# Mutating a minibinder against a mycobacterial PAS domain-containing protein

The target is a PAS domain-containing protein from Mycobacteriaceae.

Target sequence: MQSIPNVREPGIERRRQPPPTPRDYLQQLPAIVLLNRLPTPTLAVGLDGELIYVNPAFAAMLGYPDANTLTGQPLSRLMAGLAHLPGHDCVTALRAAAGTVAEWCHVDGYHVRTVVSKALLTRVTDPLLLVTLIDVTDVLWSSKS

Starting binder sequence: HKKETIEEILEKHLKKLDKTNKEQREKLEEIDRKGGKNSPKERVKVLVVFRALRMKIIKEFMEKADQN

A model of the two together, with the target as the first chain:
Amino acid sequence: MQSIPNVREPGIERRRQPPPTPRDYLQQLPAIVLLNRLPTPTLAVGLDGELIYVNPAFAAMLGYPDANTLTGQPLSRLMAGLAHLPGHDCVTALRAAAGTVAEWCHVDGYHVRTVVSKALLTRVTDPLLLVTLIDVTDVLWSSKS
Amino acid sequence: HKKETIEEILEKHLKKLDKTNKEQREKLEEIDRKGGKNSPKERVKVLVVFRALRMKIIKEFMEKADQN
């Protein structure tokens, strides 16, 4: 909360709100309704490496019945190869994976392989990384035959 | 006369999104029905196309929402 109130009029109760958290920023976007409807797995990660949003398609891809169980988890719990990295390095790794294959840990213990998109929010002030995934696990296995 | 509300813009883009989701589902079902060793690769081609279409819908919505 801002410490300096608006002194123009007594009926104006507007105060400077603190900057929104990355989660609040995402929830304020009207586009969140569209993201929930995508059949494409979608996730948002705060710049500290915490999952702040996943859509239903992402949860289903990894076998979770409820997307809410994933929010608050570190990205490194779900994306393979990030163990022992600080959270900000995990975000850098996900961003760098754009156009390449990343592996994700399914709740049943196997890996799902996906191509990672470029970031959907590209302004330097955006407080999160938002990407979509395409599951290519079946293609990679069938190409071995 | 009256400018579209954010809710009206959102509803239009939800309809576009739902249509693309249905078309994607139909194409994937056809691939699965025919089967064959190339079905996984054919599925990914469909997913890539429809991801691009859906991202365009979202981008257009965000641009119109910013102008509102």

Every structure and every effect on binding described here comes from computational prediction, not from measurement.

## 1. K41R/R51P

With K41R/R51P, computed binding goes down relative to the starting binder, and no reliable complex is predicted. Binder K41 only grazes target V139, whereas R51 lies against target T40, S117 and I134 and hydrogen-bonds to the side chain and backbone of T132. Proline cannot make those bonds and tends to break a helix, so R51P is the likelier cause.

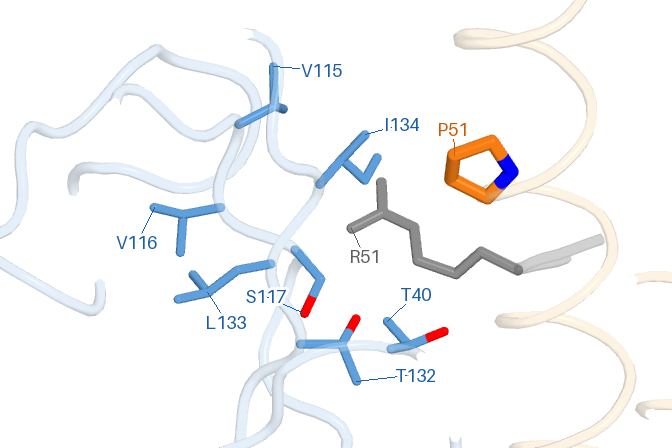
R51P near target T40, S117, T132 and I134, with the old side chain gray, the new one orange and target residues blue. Only one of the repeated predictions is pictured each time, with dashes for its possible hydrogen bonds; some don't hold up in repeat predictions, and the text doesn't count them.

## 2. Q24L/R51K

The calculation strongly disfavors Q24L/R51K, and the binder's placement becomes uncertain. Binder Q24 has only a faint contact with target P39 to lose. Lysine at 51 keeps the positive charge but lacks arginine's flat guanidinium group, which suggests that shape and hydrogen bonding matter here beyond charge.

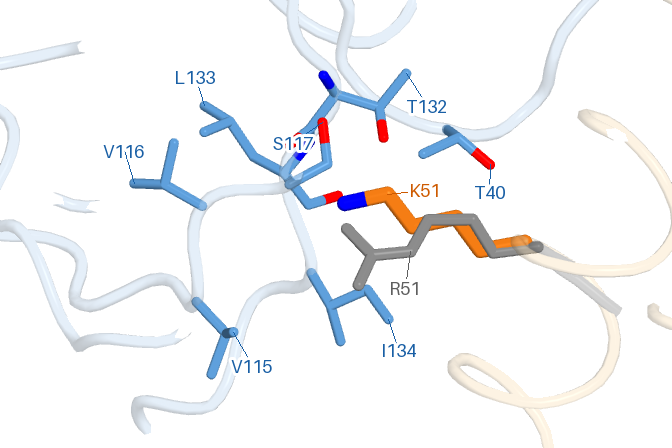
R51K laid onto the earlier design's pose, beside target T40, S117, T132 and I134.

## 3. D18N/V48T

D18N/V48T outperforms the starting binder in silico and becomes the running best. Binder residue 18 trades a salt bridge with target R37 for a hydrogen bond. At 48, threonine replaces a valine methyl with a hydroxyl, and contact with target I134 loosens. Neither change obviously explains the gain.

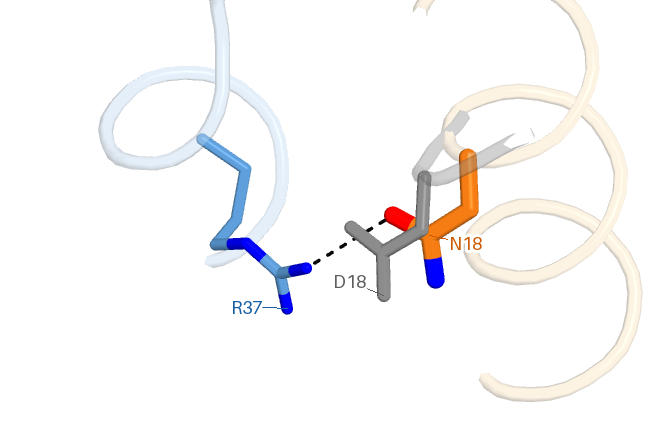
D18N beside target R37.

## 4. L10M/P40D

The predicted effect of L10M/P40D is negative. Binder M10 keeps leucine's contacts with target V33 and L34 and adds R37. Binder P40 rests against target D138 and V139, but aspartate merely brushes V139, L140 and S143, perhaps because its charge is unwelcome near D138. The binder also loses contacts from L14 to V33, L17 to L38 and V44 to V136.

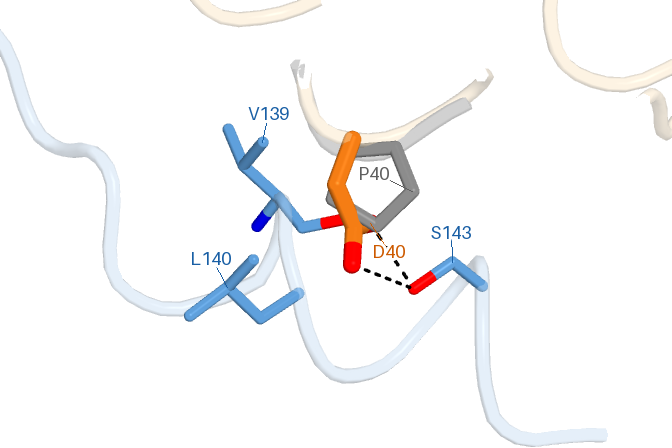
P40D with target V139, L140 and S143, the old binder laid onto the new pose.

## 5. L10I/T48I

L10I/T48I underperforms the running best in silico. Isoleucine branches closer to the backbone than leucine, and binder I10 keeps target V33 but loses L34. Binder I48, though more hydrophobic than threonine, finds no lasting partner. Binder M55 gains target S117, but R54 loses L38 and I58 loses L34, so poorer coverage of these target leucines may be the cost.

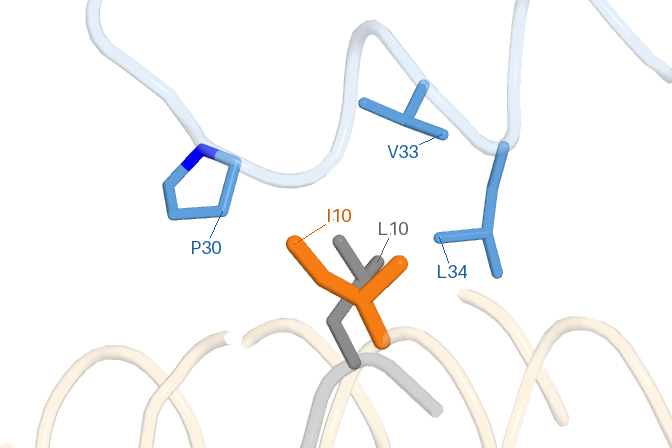
L10I beside target P30, V33 and L34.

## 6. P40F/V44F

Computed binding falls sharply with P40F/V44F, leaving no trustworthy bound arrangement. Binder P40 and V44 sit one turn apart on the second helix, together covering target V136, D138 and V139. Two aromatic rings probably need more room than this patch offers.

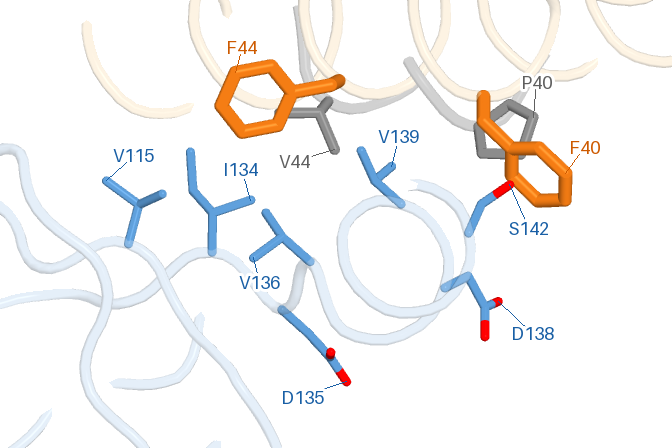
P40F/V44F near target I134, V136, D138 and V139.

## 7. N18E/K41L

N18E/K41L is favored by the calculation and becomes the running best, with T48 retained. Binder E18 restores the salt bridge to target R37, using a side chain one carbon longer than the original aspartate. L41, like the lysine before it, only skims target V139. The ion pair is a plausible source of the gain, although leucine's preference for helices could also contribute.

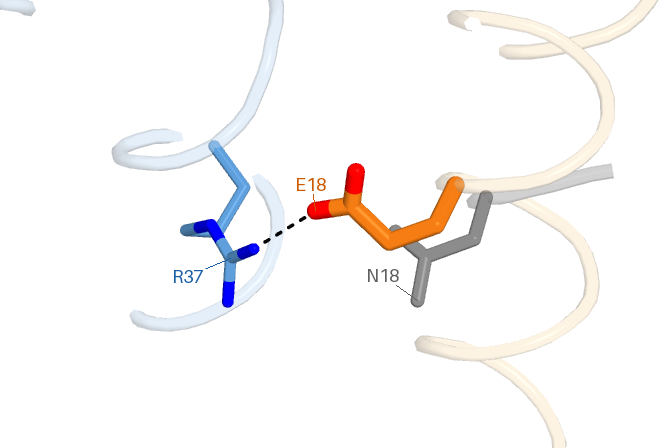
N18E beside target R37.

## 8. T20V/I58V

For T20V/I58V, computed binding goes down. Binder residue 20 has no persistent target contact as either amino acid. Binder I58 spans target L34 and L38, whereas valine, one carbon smaller, reaches only L34. The lost hydrophobic contact is the more likely explanation.

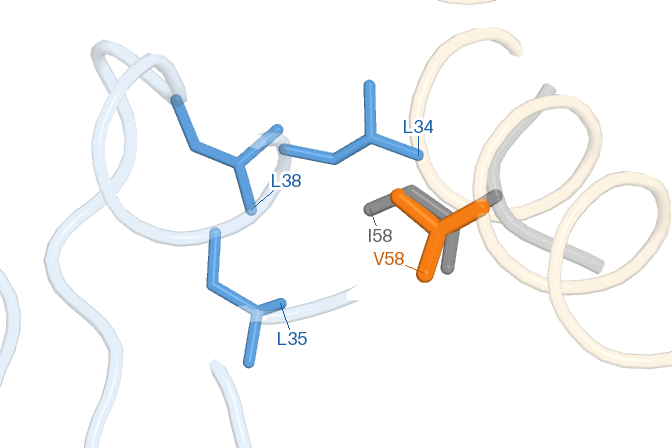
I58V beside target L34, L35 and L38.

## 9. L14A/R51Y

L14A/R51Y is computed to be highly unfavorable, and the complex cannot be modelled with confidence. Alanine removes most of the binder side chain that covers target V33 and L34. Tyrosine at 51 is unlikely to reproduce arginine's hydrogen bonds to target T132. With both helices affected, either mutation could be responsible.

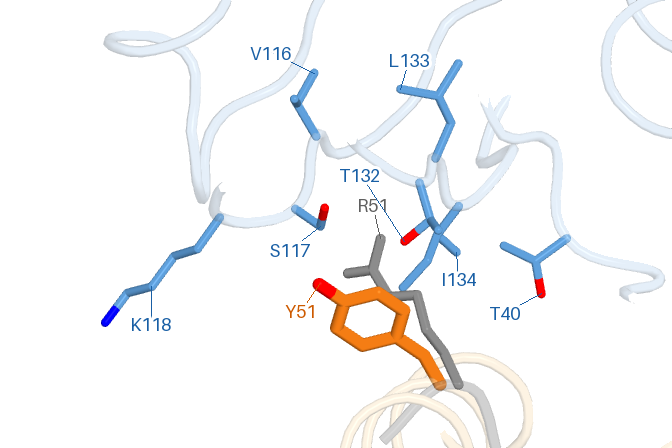
R51Y near target T40, S117, T132 and I134.

## 10. E18D/P40A

The calculation disfavors E18D/P40A. Binder D18 still forms a salt bridge with target R37, and A40 still meets target D138 and V139, so the contacts do not explain the decline. Glutamate's extra reach may give better geometry, or proline may better fix the start of the second helix.

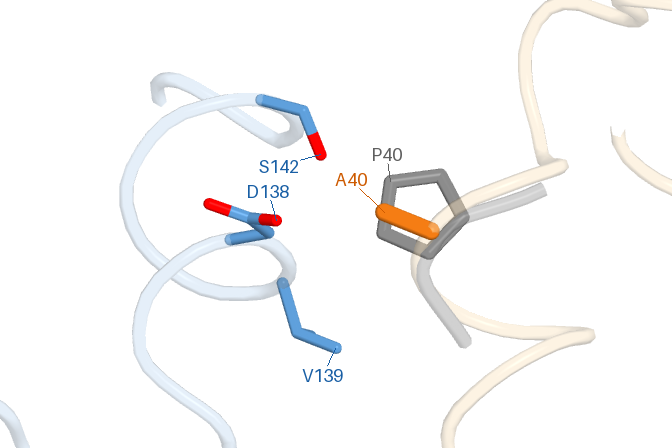
P40A beside target D138, V139 and S142.

## 11. V44A/F61Y

With V44A/F61Y, the predicted effect is strongly negative, and no dependable binding position emerges. Alanine shrinks the binder side chain facing target V136 and V139. Binder F61 nestles against target P30, A31 and L34, a nonpolar surface where tyrosine's hydroxyl might lack both room and a partner. The two possible penalties cannot be separated.

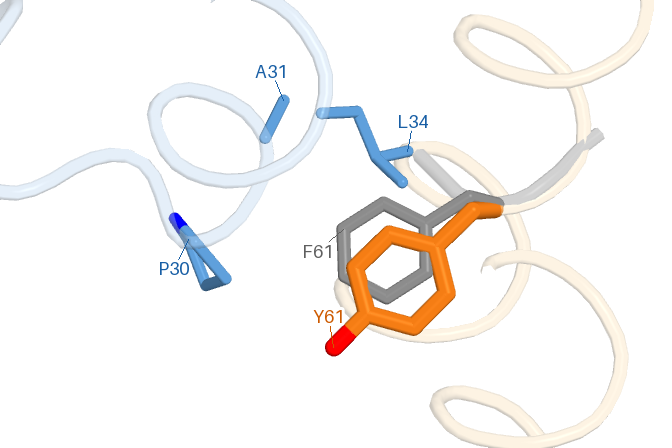
F61Y laid onto the earlier design's pose, beside target P30, A31 and L34.

## 12. L10A/L41F

L10A/L41F underperforms by a wide margin in silico. Binder A10 hardly reaches target V33 and L34, and F41 remains at the fringe of V139. Binder M55 picks up target S117, but L17 and N21 lose their hold on R37, and P40 loses D138. Removing the leucine at 10 may let the first helix slip.

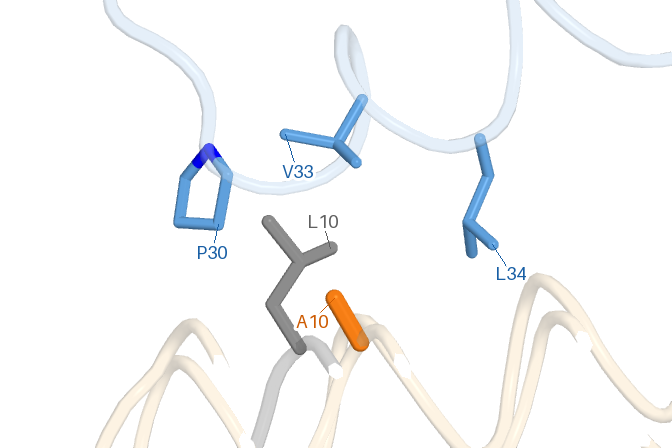
L10A beside target P30, V33 and L34.

## 13. L41I/M55I

Computed binding drops with L41I/M55I. Binder residue 41 stays marginal to target V139. The long, flexible M55 of the binder lies against target L120 and T132, while the shorter, branched isoleucine only grazes T132, suggesting that reach matters here. Binder I6 also loses target P30, and R54 loses its hydrogen bond to T40.

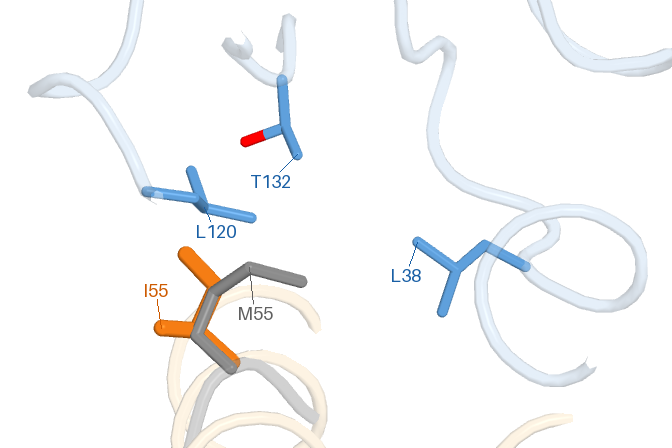
M55I beside target L38, L120 and T132.

## 14. L14F/E18N

L14F/E18N is strongly disfavored by the calculation. Binder F14 keeps target L34 but exchanges V33 for R37, and N18 makes no lasting contact. Binder A65 gains target P30, while H13 loses L34, and L17 and N21 lose R37. Since N18 does hydrogen-bond to R37 in mutant 3, the bulky ring may be disturbing this stretch of helix, on top of the lost charge.

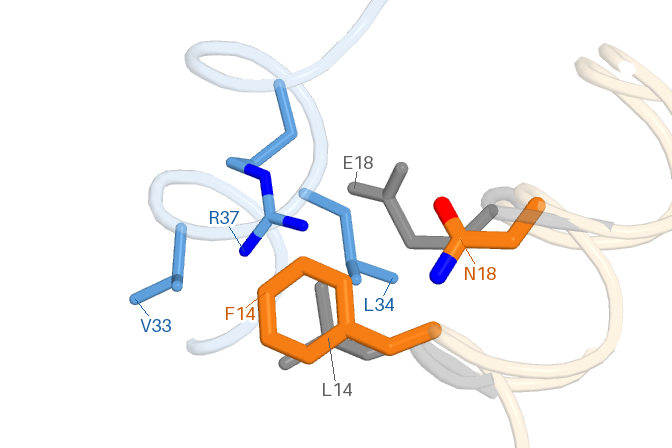
L14F/E18N beside target V33, L34 and R37.

## 15. L10W/I58V

Computed binding goes down steeply for L10W/I58V, and the docking is no longer reliable. I58V also appears in mutant 8, where the decline is milder and the complex holds. That comparison points toward binder W10, whose double ring is probably too large for leucine's place against target V33 and L34.

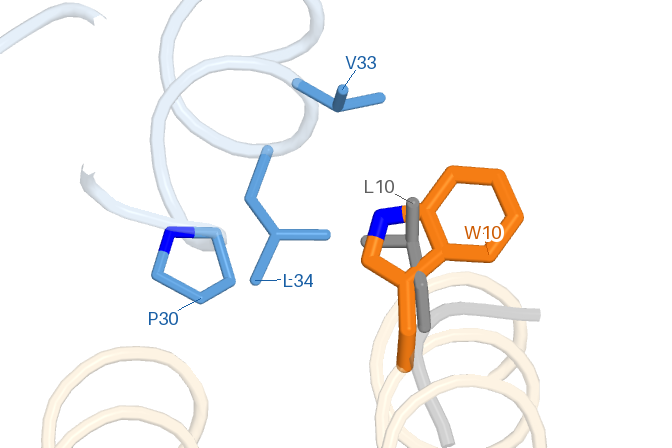
L10W beside target P30, V33 and L34.

## 16. Q24F/D66E

Q24F/D66E is computed to be unfavorable. Binder E66 turns a faint contact with target R123 into a salt bridge, while F24 loses touch with target P39. The whole binder shifts: R54 gains contacts with target T40 and I134 and A65 with P30, but I6 leaves P30, and H13 and L17 leave L34. The new ion pair apparently does not make up for the first helix's poorer fit.

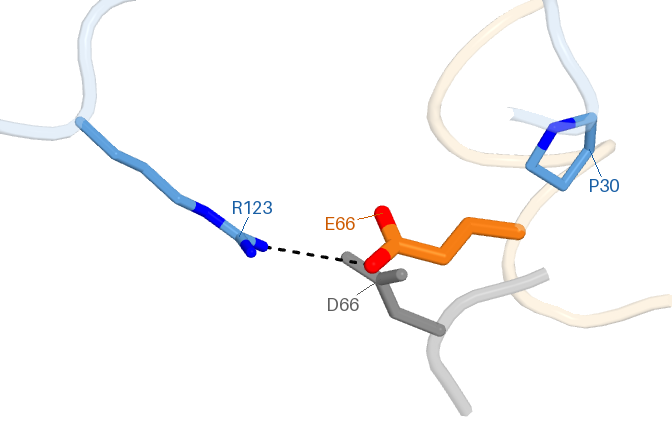
D66E with target P30 and R123.

## 17. L17K/I58M

The predicted effect of L17K/I58M is large and negative, with no credible model of the complex. Binder L17 and I58 converge on target L34 and L38 from different helices, and L17 also meets R37. Lysine would bring a positive charge into this hydrophobic cluster and next to that arginine. This seems the harsher change, though methionine may also fit poorly.

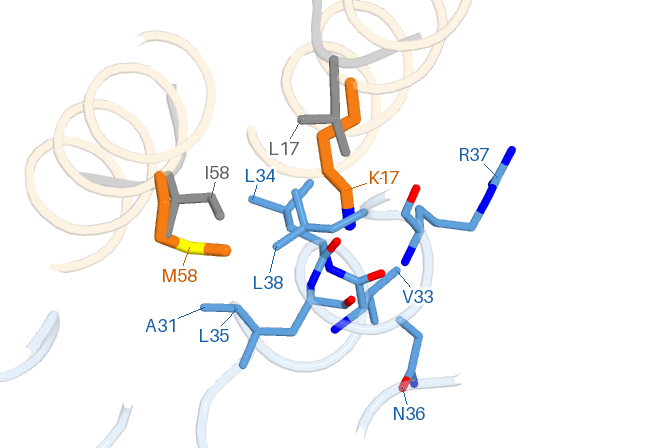
L17K/I58M laid onto the earlier design's pose, beside target L34, R37 and L38.

## 18. R51I/M55W

R51I/M55W falls far short of the running best in silico. Binder I51 still contacts target T40, T132 and I134, but loses S117 and cannot hydrogen-bond to T132 through its side chain. W55 keeps target L120 and T132 and adds V131, while binder R54 loses its bond to T40. Nonpolar contact appears to be a poor substitute for the polar interactions of R51.

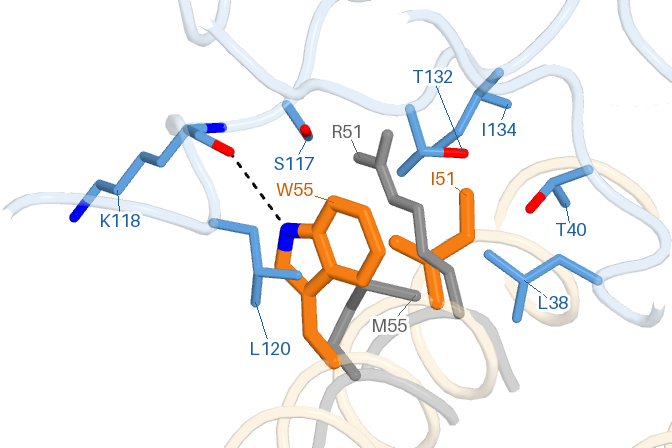
R51I/M55W near target T40, S117, L120, T132 and I134.

## 19. R54S/K59L

With R54S/K59L, computed binding goes up substantially, and this mutant becomes the running best. Binder R54 contacts target L38 and P39 and hydrogen-bonds to T40, whereas serine only brushes L38. Residue 59 skims target L120 before and after, and binder L17 loses L38. These contacts do not explain the gain. Removing two positive charges or relieving crowding at 54 might help, but neither mutation is tested alone.

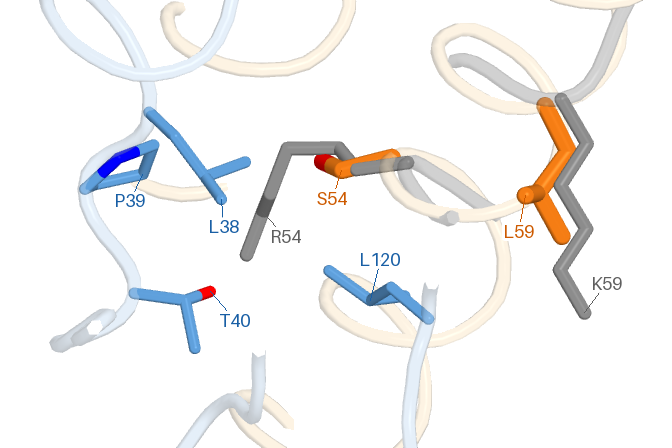
R54S/K59L beside target L38, P39, T40 and L120.

## What the target wants from a binder

Mutant 19 is the best design overall. It carries D18E/K41L/V48T/R54S/K59L relative to the start, its computed binding is far better, and its interface is predicted with confidence.

Final binder sequence: HKKETIEEILEKHLKKLEKTNKEQREKLEEIDRKGGKNSPLERVKVLTVFRALSMKIILEFMEKADQN

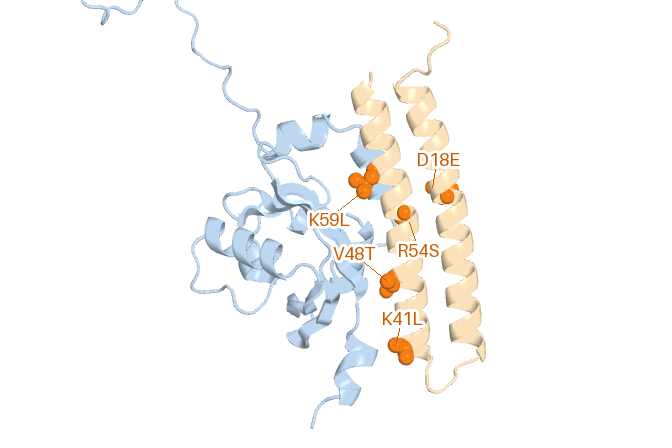
The final complex, with the target pale blue, the binder pale orange and the side chains that differ from the start as orange spheres.

The predictions favor a closely fitted hydrophobic surface over target P30, A31, V33, L34 and L38. The binder supplies it with I6, L10, H13, L14 and L17 on the first helix and I58, F61 and M62 on the second. Leucine is preferred at 10, 14 and 17, and isoleucine at 58. Further along the target, compact P40 and V44 cover V136, D138 and V139, L47 and T48 meet I134, and the long M55 reaches L120 and T132.

Among polar contacts, the predictions favor arginine at binder position 51, hydrogen-bonded to target T132; every mutant that replaces it fares worse. Target R37 is best served by glutamate at 18, with binder N21 bonding to its backbone. Binder D66 also pairs with target R123 in the final model. The best design has serine at 54 and leucines at the peripheral positions 41 and 59, so an arginine at 54 is not needed.

The calculations argue against large rings at binder positions 10, 14, 40, 44 and 55, alanine at 10, 14, 40 and 44, and new charges at 17 or 40. Because every mutant changes two residues, each of these preferences is an inference. Added contacts do not reliably improve predicted binding, and the safer course is to preserve the hydrophobic fit and the interactions with target R37 and T132.